The target was the core-binding domain of the tyrosine recombinase XerD from Vibrio vulnificus.

Target sequence: MQDFGYVEQFLDAMWMERGLAENTLASYRNDLMKLLQWMEANHYRLDFISLSGLQQYQSYLVDQDYKQTSRARMLSAIRRLFQYLH

Starting nanobody, numbered sequentially along the chain: EVQLVESGGGLVQAGGSLRLSCAASGFTDDILITDWYRQAPGKQRVVVASISVFGRAQYSNSVKGRFTISRDNAKNTVYLQMNSLKPEDTAVYYCAALTFDPALPGLEVYWGQGTQVTVSS

A model of the two together, with the target as the first chain:
Amino acid sequence: MQDFGYVEQFLDAMWMERGLAENTLASYRNDLMKLLQWMEANHYRLDFISLSGLQQYQSYLVDQDYKQTSRARMLSAIRRLFQYLH
Amino acid sequence: EVQLVESGGGLVQAGGSLRLSCAASGFTDDILITDWYRQAPGKQRVVVASISVFGRAQYSNSVKGRFTISRDNAKNTVYLQMNSLKPEDTAVYYCAALTFDPALPGLEVYWGQGTQVTVSS
């Protein structure tokens, strides 16, 4: 399984290239691990998850009563991960 | 302003081919993930093809083997090559894309206006 490895590679890059504080990196890690756990439960992987799959995740976050600010932060972490990976 | 524009639709006879394009304008980065949807009259919009961040394509069973999705990062454009078209492929085709807009926080999903594909028997 390589999805966790992709997240760790991304976080290392953000630390090295952007100098992000440890609490910011910990926030990214927490947000992205929630995505990976949800993806595993729903049989997605980073190498093939579709836009509709990510929209399902967004709907899941709404259904779990995450506040809009928390959802925006989580989705911003996902965007940065995907920008790094592509 | 960030926009997606679909093109390439039209009228074609069964067995024919069309190539749809989904071009992004106003984006400062590449298209990351794209889904192609279609909506037949009176039906719900459904996904027919997707391309992942690594460029891996997936297709619905109804189009697998006939449609090919591809991405050209240099042109910031995604294509849907549609071969062996059938009357049941008649629909408005939409692209939706995940992209990065530095003016907006969070995950941004953008939709095109749609392009009509009509397949006559």

All structures and binding changes were computed rather than measured, and each outcome reflects how a structure prediction model scored the variant's interface.

The first variant put proline in place of the nanobody's Leu32 and alanine in place of Asp35, and it scored below the starting design. In CDR1, Leu32 had rested against the target's Phe82, Gln83 and His86, while Asp35 hydrogen-bonded to the target backbone at Leu51 and Ser52. The variant could not be placed reliably, though proline restricts a loop and alanine's side chain cannot hydrogen-bond.

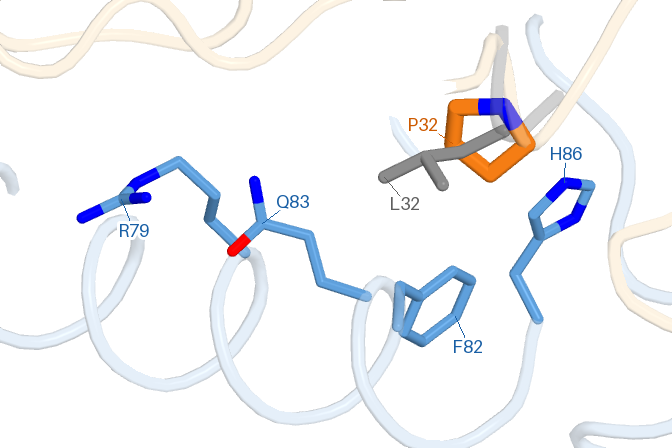
Proline (orange) in place of Leu32 (gray), with target Arg79, Phe82, Gln83 and His86 (blue). Throughout, dashed lines are the polar contacts of just the one model drawn; the discussion ignores those that don't recur across predictions.

Isoleucine in place of Ser52, tryptophan in place of Val53 and lysine in place of Ala96 made the nanobody far inferior to the start by the score. Its Ser52 had bonded to the backbone of target Asp47, and Val53 had nestled against target Phe82, Leu85 and His86. No dependable complex emerged, perhaps because the larger side chains lacked room.

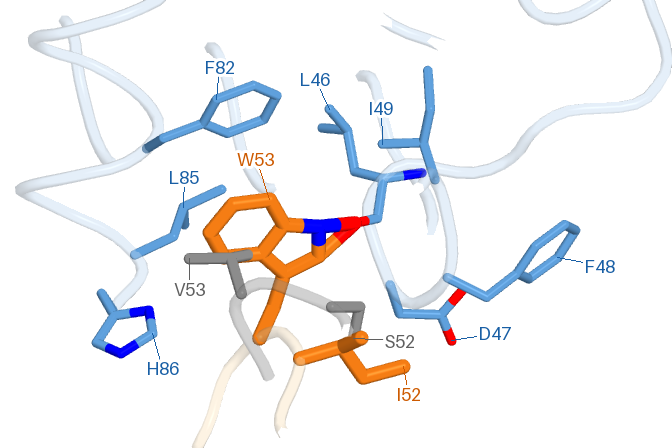
Tryptophan and isoleucine in place of Val53 and Ser52, near target Asp47, Phe48 and Phe82.

With arginine in place of the binder's Ser52 and threonine in place of Val53, predicted binding was greatly reduced from the start. The binding mode was unresolved. Arginine may have crowded the target's Asp47 loop, while threonine would bring a hydroxyl to a largely nonpolar patch.

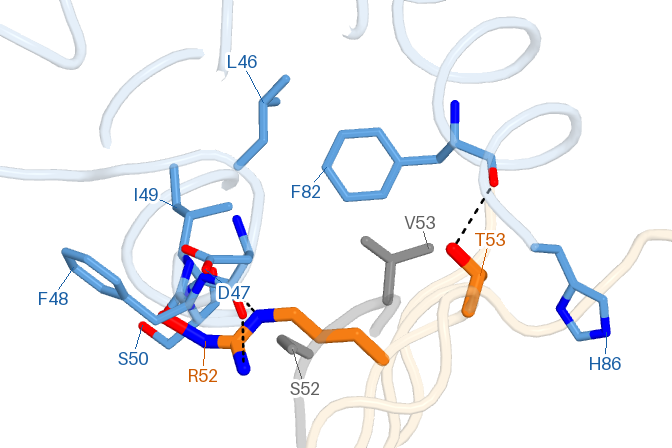
Arginine and threonine in place of Ser52 and Val53, beside target Asp47, Phe48 and Phe82.

Asparagine in place of Asp29, with tyrosine in place of Phe100, was predicted to improve the starting nanobody's binding. Position 29 gave up its hydrogen bond to target Gln83, but binder Asp30 formed one instead. Where phenylalanine had leaned on target Arg79, tyrosine also reached Arg80 and Gln83, plausibly because its hydroxyl suited that polar surface. This variant became the incumbent.

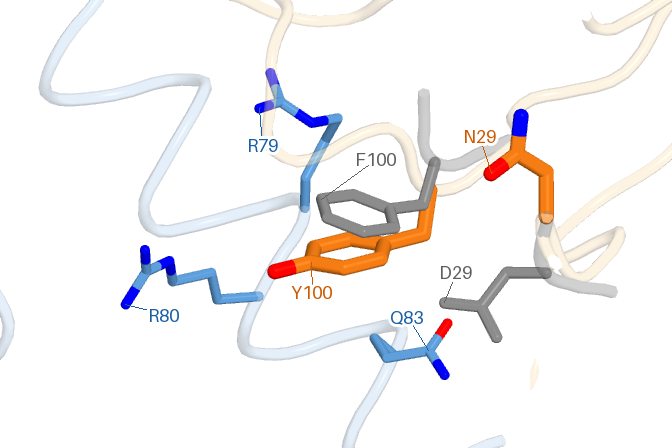
Tyrosine and asparagine in place of Phe100 and Asp29, with target Arg79, Arg80 and Gln83.

A variant with phenylalanine in place of binder Ser52 and glycine in place of Thr99 scored below the incumbent. The ring lay along target residues Asp47 to Ser50, but serine's hydrogen bond disappeared, as did those from binder Asp35. Glycine lost a faint contact with target Arg79. The added packing apparently did not repay these losses.

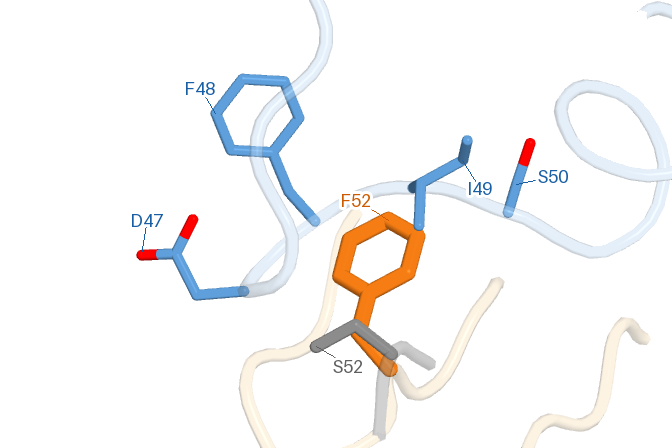
Phenylalanine in place of Ser52, along target Asp47, Phe48, Ile49 and Ser50.

Next the binder received asparagine in place of Leu32, histidine in place of Ser50 and tyrosine in place of Leu98, and it scored far below the incumbent. Its Ser50 had grazed the target's Ser50, and Leu98 had skimmed target Leu51, Leu54, Arg79 and Phe82. Without a trustworthy structure, crowding there and lost hydrophobic contact at position 32 were only possibilities.

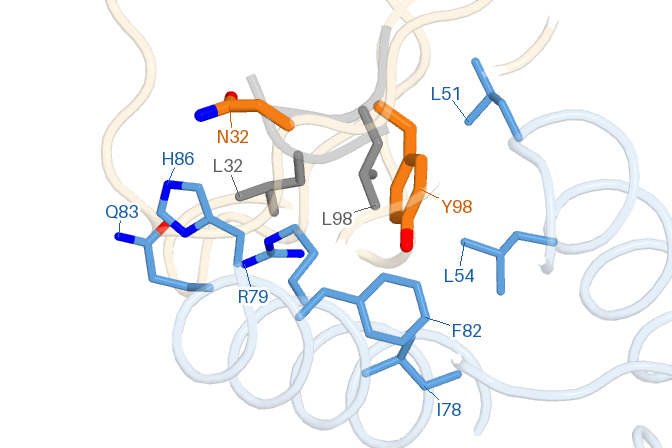
Tyrosine and asparagine in place of Leu98 and Leu32, overlaid on the incumbent's pose near target Leu51, Leu54 and Phe82.

Leucine in place of Asp30, phenylalanine in place of Leu32 and threonine in place of Ala97 were predicted to impair the incumbent's binding. Position 30 lost its hold on target Gln83 and His86, and the new ring missed target Phe82. Position 97 still only brushed target Leu51. A new hydrogen bond from binder Asn73 to target His86 seemingly did not compensate.

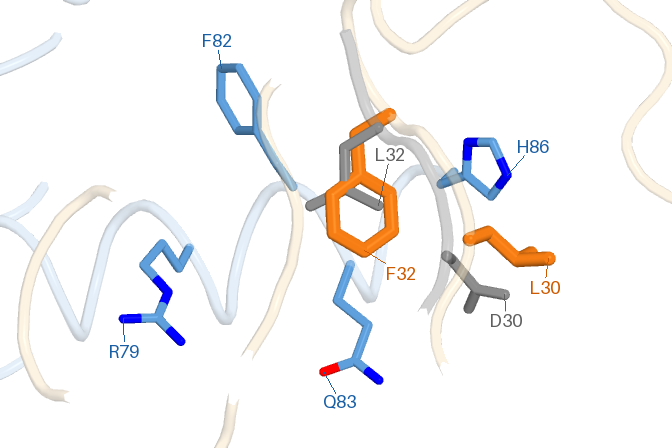
Phenylalanine and leucine in place of Leu32 and Asp30, near target Phe82, Gln83 and His86.

Predicted binding was sharply reduced by methionine in place of the incumbent's Ser50 together with valine in place of Leu98. Both original residues had touched the target only lightly, and the variant's placement was uncertain, so the contacts did not explain the loss.

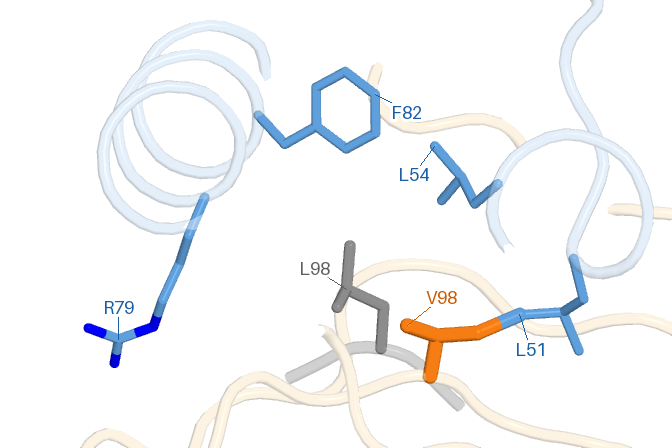
Valine in place of Leu98, with target Leu51, Leu54, Arg79 and Phe82.

Isoleucine in place of both Val53 and Tyr100 left the nanobody inferior to the incumbent by the score. Position 53 kept target Phe82 and Leu85 but lost His86, and position 100 lost target Arg80. Binder Asp30 also stopped bonding to target Gln83. Shape may have mattered more here than hydrophobicity.

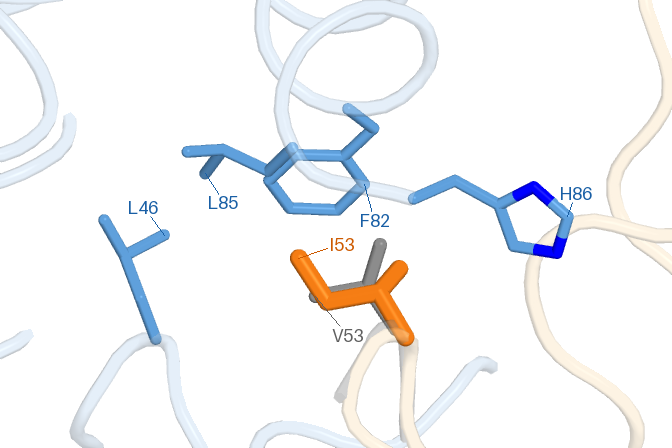
Isoleucine in place of Val53, among target Leu46, Phe82, Leu85 and His86.

Serine in place of Asn29 and leucine in place of Phe54 made the nanobody superior to the incumbent by the score. Neither residue at position 29 steadily engaged the target. Leucine kept the hydrophobic contacts with target Tyr6 and Leu85 while shedding Leu46 and Asp47, so the contacts offered no clear reason for the gain. Both mutations were carried forward.

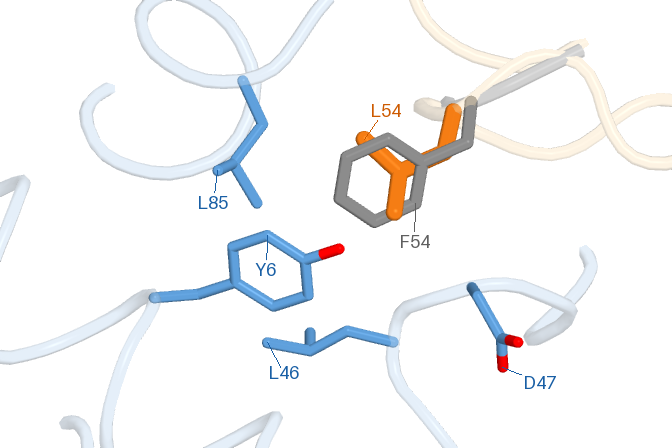
Leucine in place of Phe54, with target Tyr6, Leu46, Asp47 and Leu85.

With glutamine in place of Leu32 and valine in place of Gln58, the binder scored below the new incumbent. Position 32 lost contact with target Gln83, and binder Asp30 lost its bond there. Valine still touched target Phe48 but could not hydrogen-bond to its backbone. These losses probably outweighed new contacts from binder Tyr37 and Val47 to target Ser52.

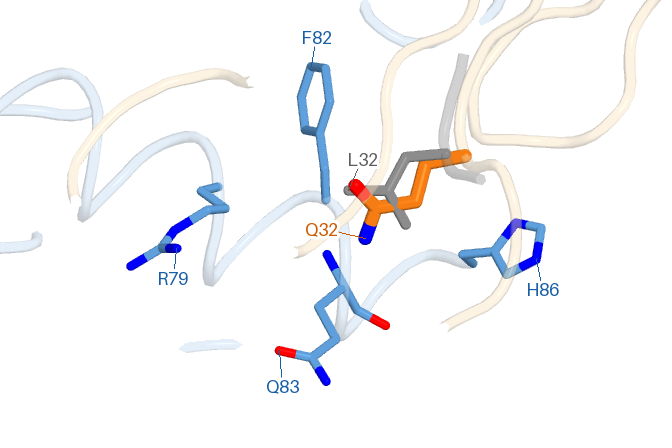
Glutamine in place of Leu32, beside target Arg79, Phe82, Gln83 and His86.

Methionine in place of the binder's Asp35, histidine in place of Arg56 and valine in place of Gln58 were predicted to impair binding severely. The mutations removed side chains that had bonded to the target backbone at Phe48, Leu51 and Ser52, plus a positive charge beside target Asp47. That may be why no convincing complex was found.

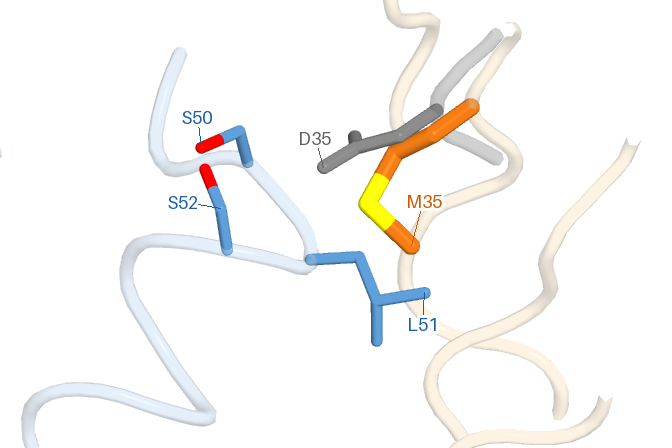
Methionine in place of Asp35, overlaid on the incumbent's pose by target Ser50, Leu51 and Ser52.

A nanobody with valine in place of Ile33 and phenylalanine in place of Leu107 scored above the incumbent. Valine traded target Ser50 for Leu54 while keeping Leu51 and Phe82. Leu107 had met target Leu75 and Arg79, whereas the ring spanned target Leu54, Gln58 and Leu75, with its backbone bonded to that glutamine. Meanwhile binder Asp30 left target Gln83 and His86 for a salt bridge with Arg79. Fuller coverage of the target's leucines may have helped, and both mutations were kept.

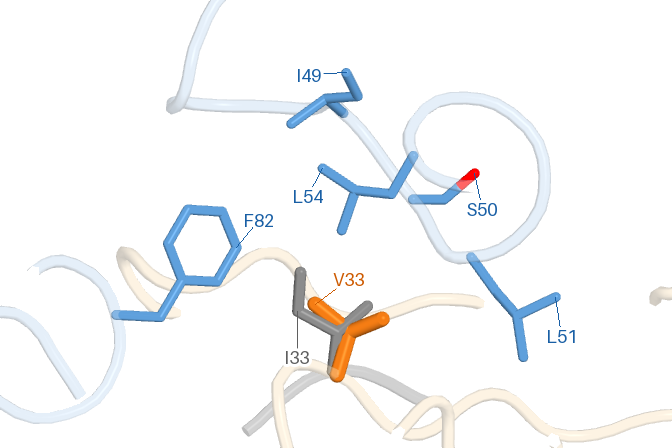
Valine in place of Ile33, with target Ser50, Leu51, Leu54 and Phe82.

Serine in place of the incumbent's Asp30, lysine in place of Asp35 and asparagine in place of Ser52 greatly reduced predicted binding. Serine could not preserve the salt bridge to target Arg79, and asparagine may have disrupted the bond to target Asp47. Asp35 had only grazed the target in this incumbent, and with no reliable structure, the effect of reversing its charge remained unclear.

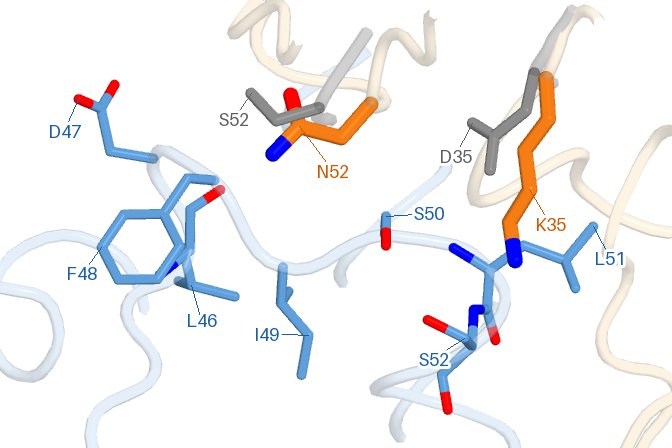
Asparagine and lysine in place of binder Ser52 and Asp35, overlaid on the incumbent's pose along target Leu46 to Ser52.

With phenylalanine in place of Tyr100, glycine in place of Pro105 and alanine in place of Gly106, all in CDR3, predicted binding was improved. Tyrosine had by now bonded to the backbone of target Ala72; phenylalanine gave that up and lay against target Leu75, Ser76 and Arg79. Positions 105 and 106 stayed peripheral, but binder Leu32 and Phe107 reached target Ile78, and the backbone of binder Leu104 bonded to target Gln68. The loop had perhaps settled more closely, and this variant became the incumbent.

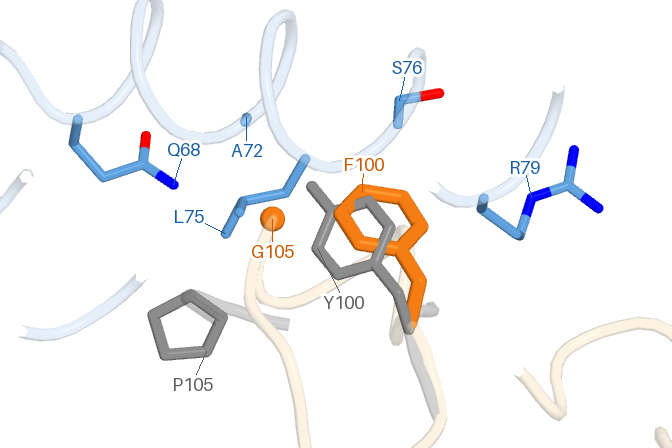
Phenylalanine and glycine in place of Tyr100 and Pro105, with target Gln68, Ala72, Leu75, Ser76 and Arg79.

A binder with histidine in place of both Ser52 and Phe100, and tyrosine in place of Phe107, was far inferior by the score. Its orientation could not be established. More polar rings may have suited target Leu75 and Ile78 poorly, and histidine may have been too large beside target Asp47.

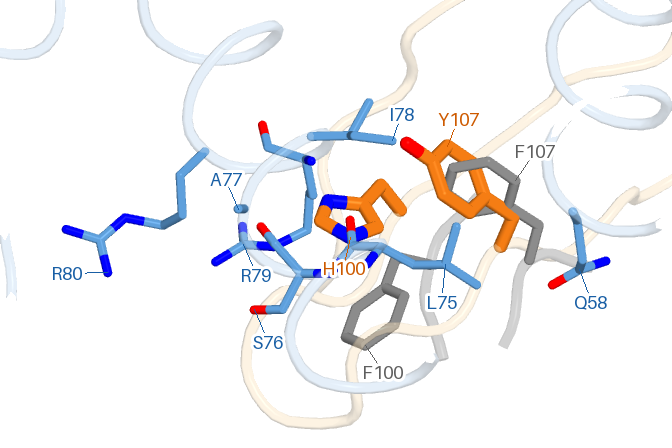
Tyrosine and histidine in place of Phe107 and Phe100, overlaid on the incumbent's pose near target Leu75, Ile78 and Arg79.

The best design was therefore the standing incumbent, which carried Ser29, Val33, Leu54, Gly105, Ala106 and Phe107. It scored far above the start and had a confidently predicted interface.

Final sequence: EVQLVESGGGLVQAGGSLRLSCAASGFTSDILVTDWYRQAPGKQRVVVASISVLGRAQYSNSVKGRFTISRDNAKNTVYLQMNSLKPEDTAVYYCAALTFDPALGAFEVYWGQGTQVTVSS

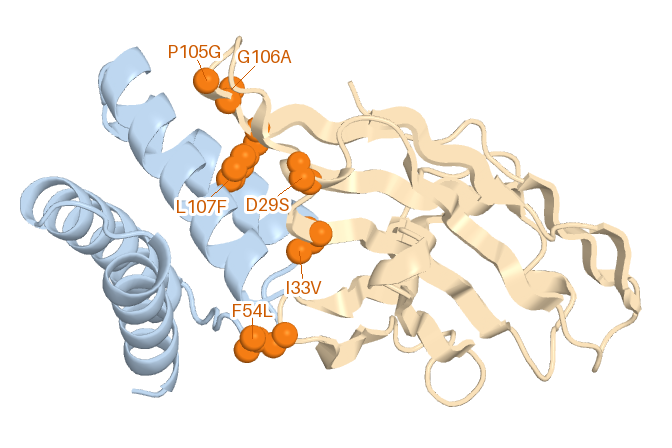
The final complex, with the target pale blue, the binder pale orange and side chains that differ from the start as orange spheres.

The predictions favored a binder that covered the target's hydrophobic helices with well-fitted nonpolar side chains. Binder Leu32, Val33, Val53 and Leu54 supplied modest aliphatic groups around target Phe82 and Leu85, while binder Leu98 and Val109 met target Leu51. In CDR3, the favored designs had phenylalanine at 107 and phenylalanine or tyrosine at 100, ending up near target Leu75. Along the target's Asp47 to Leu51 stretch, they kept polar partners: binder Asp35 and Ser52 for backbone hydrogen bonds, and Arg56 for a salt bridge. Framework Arg71 and Asn73 bonded to target His86.

The predictions disfavored every variant that enlarged binder Ser50 or Ser52, or replaced its Leu32, Asp35, Val53, Gln58 or Leu98. Because mutations always came in groups, these preferences remained inferences, with no single mutation shown to be responsible.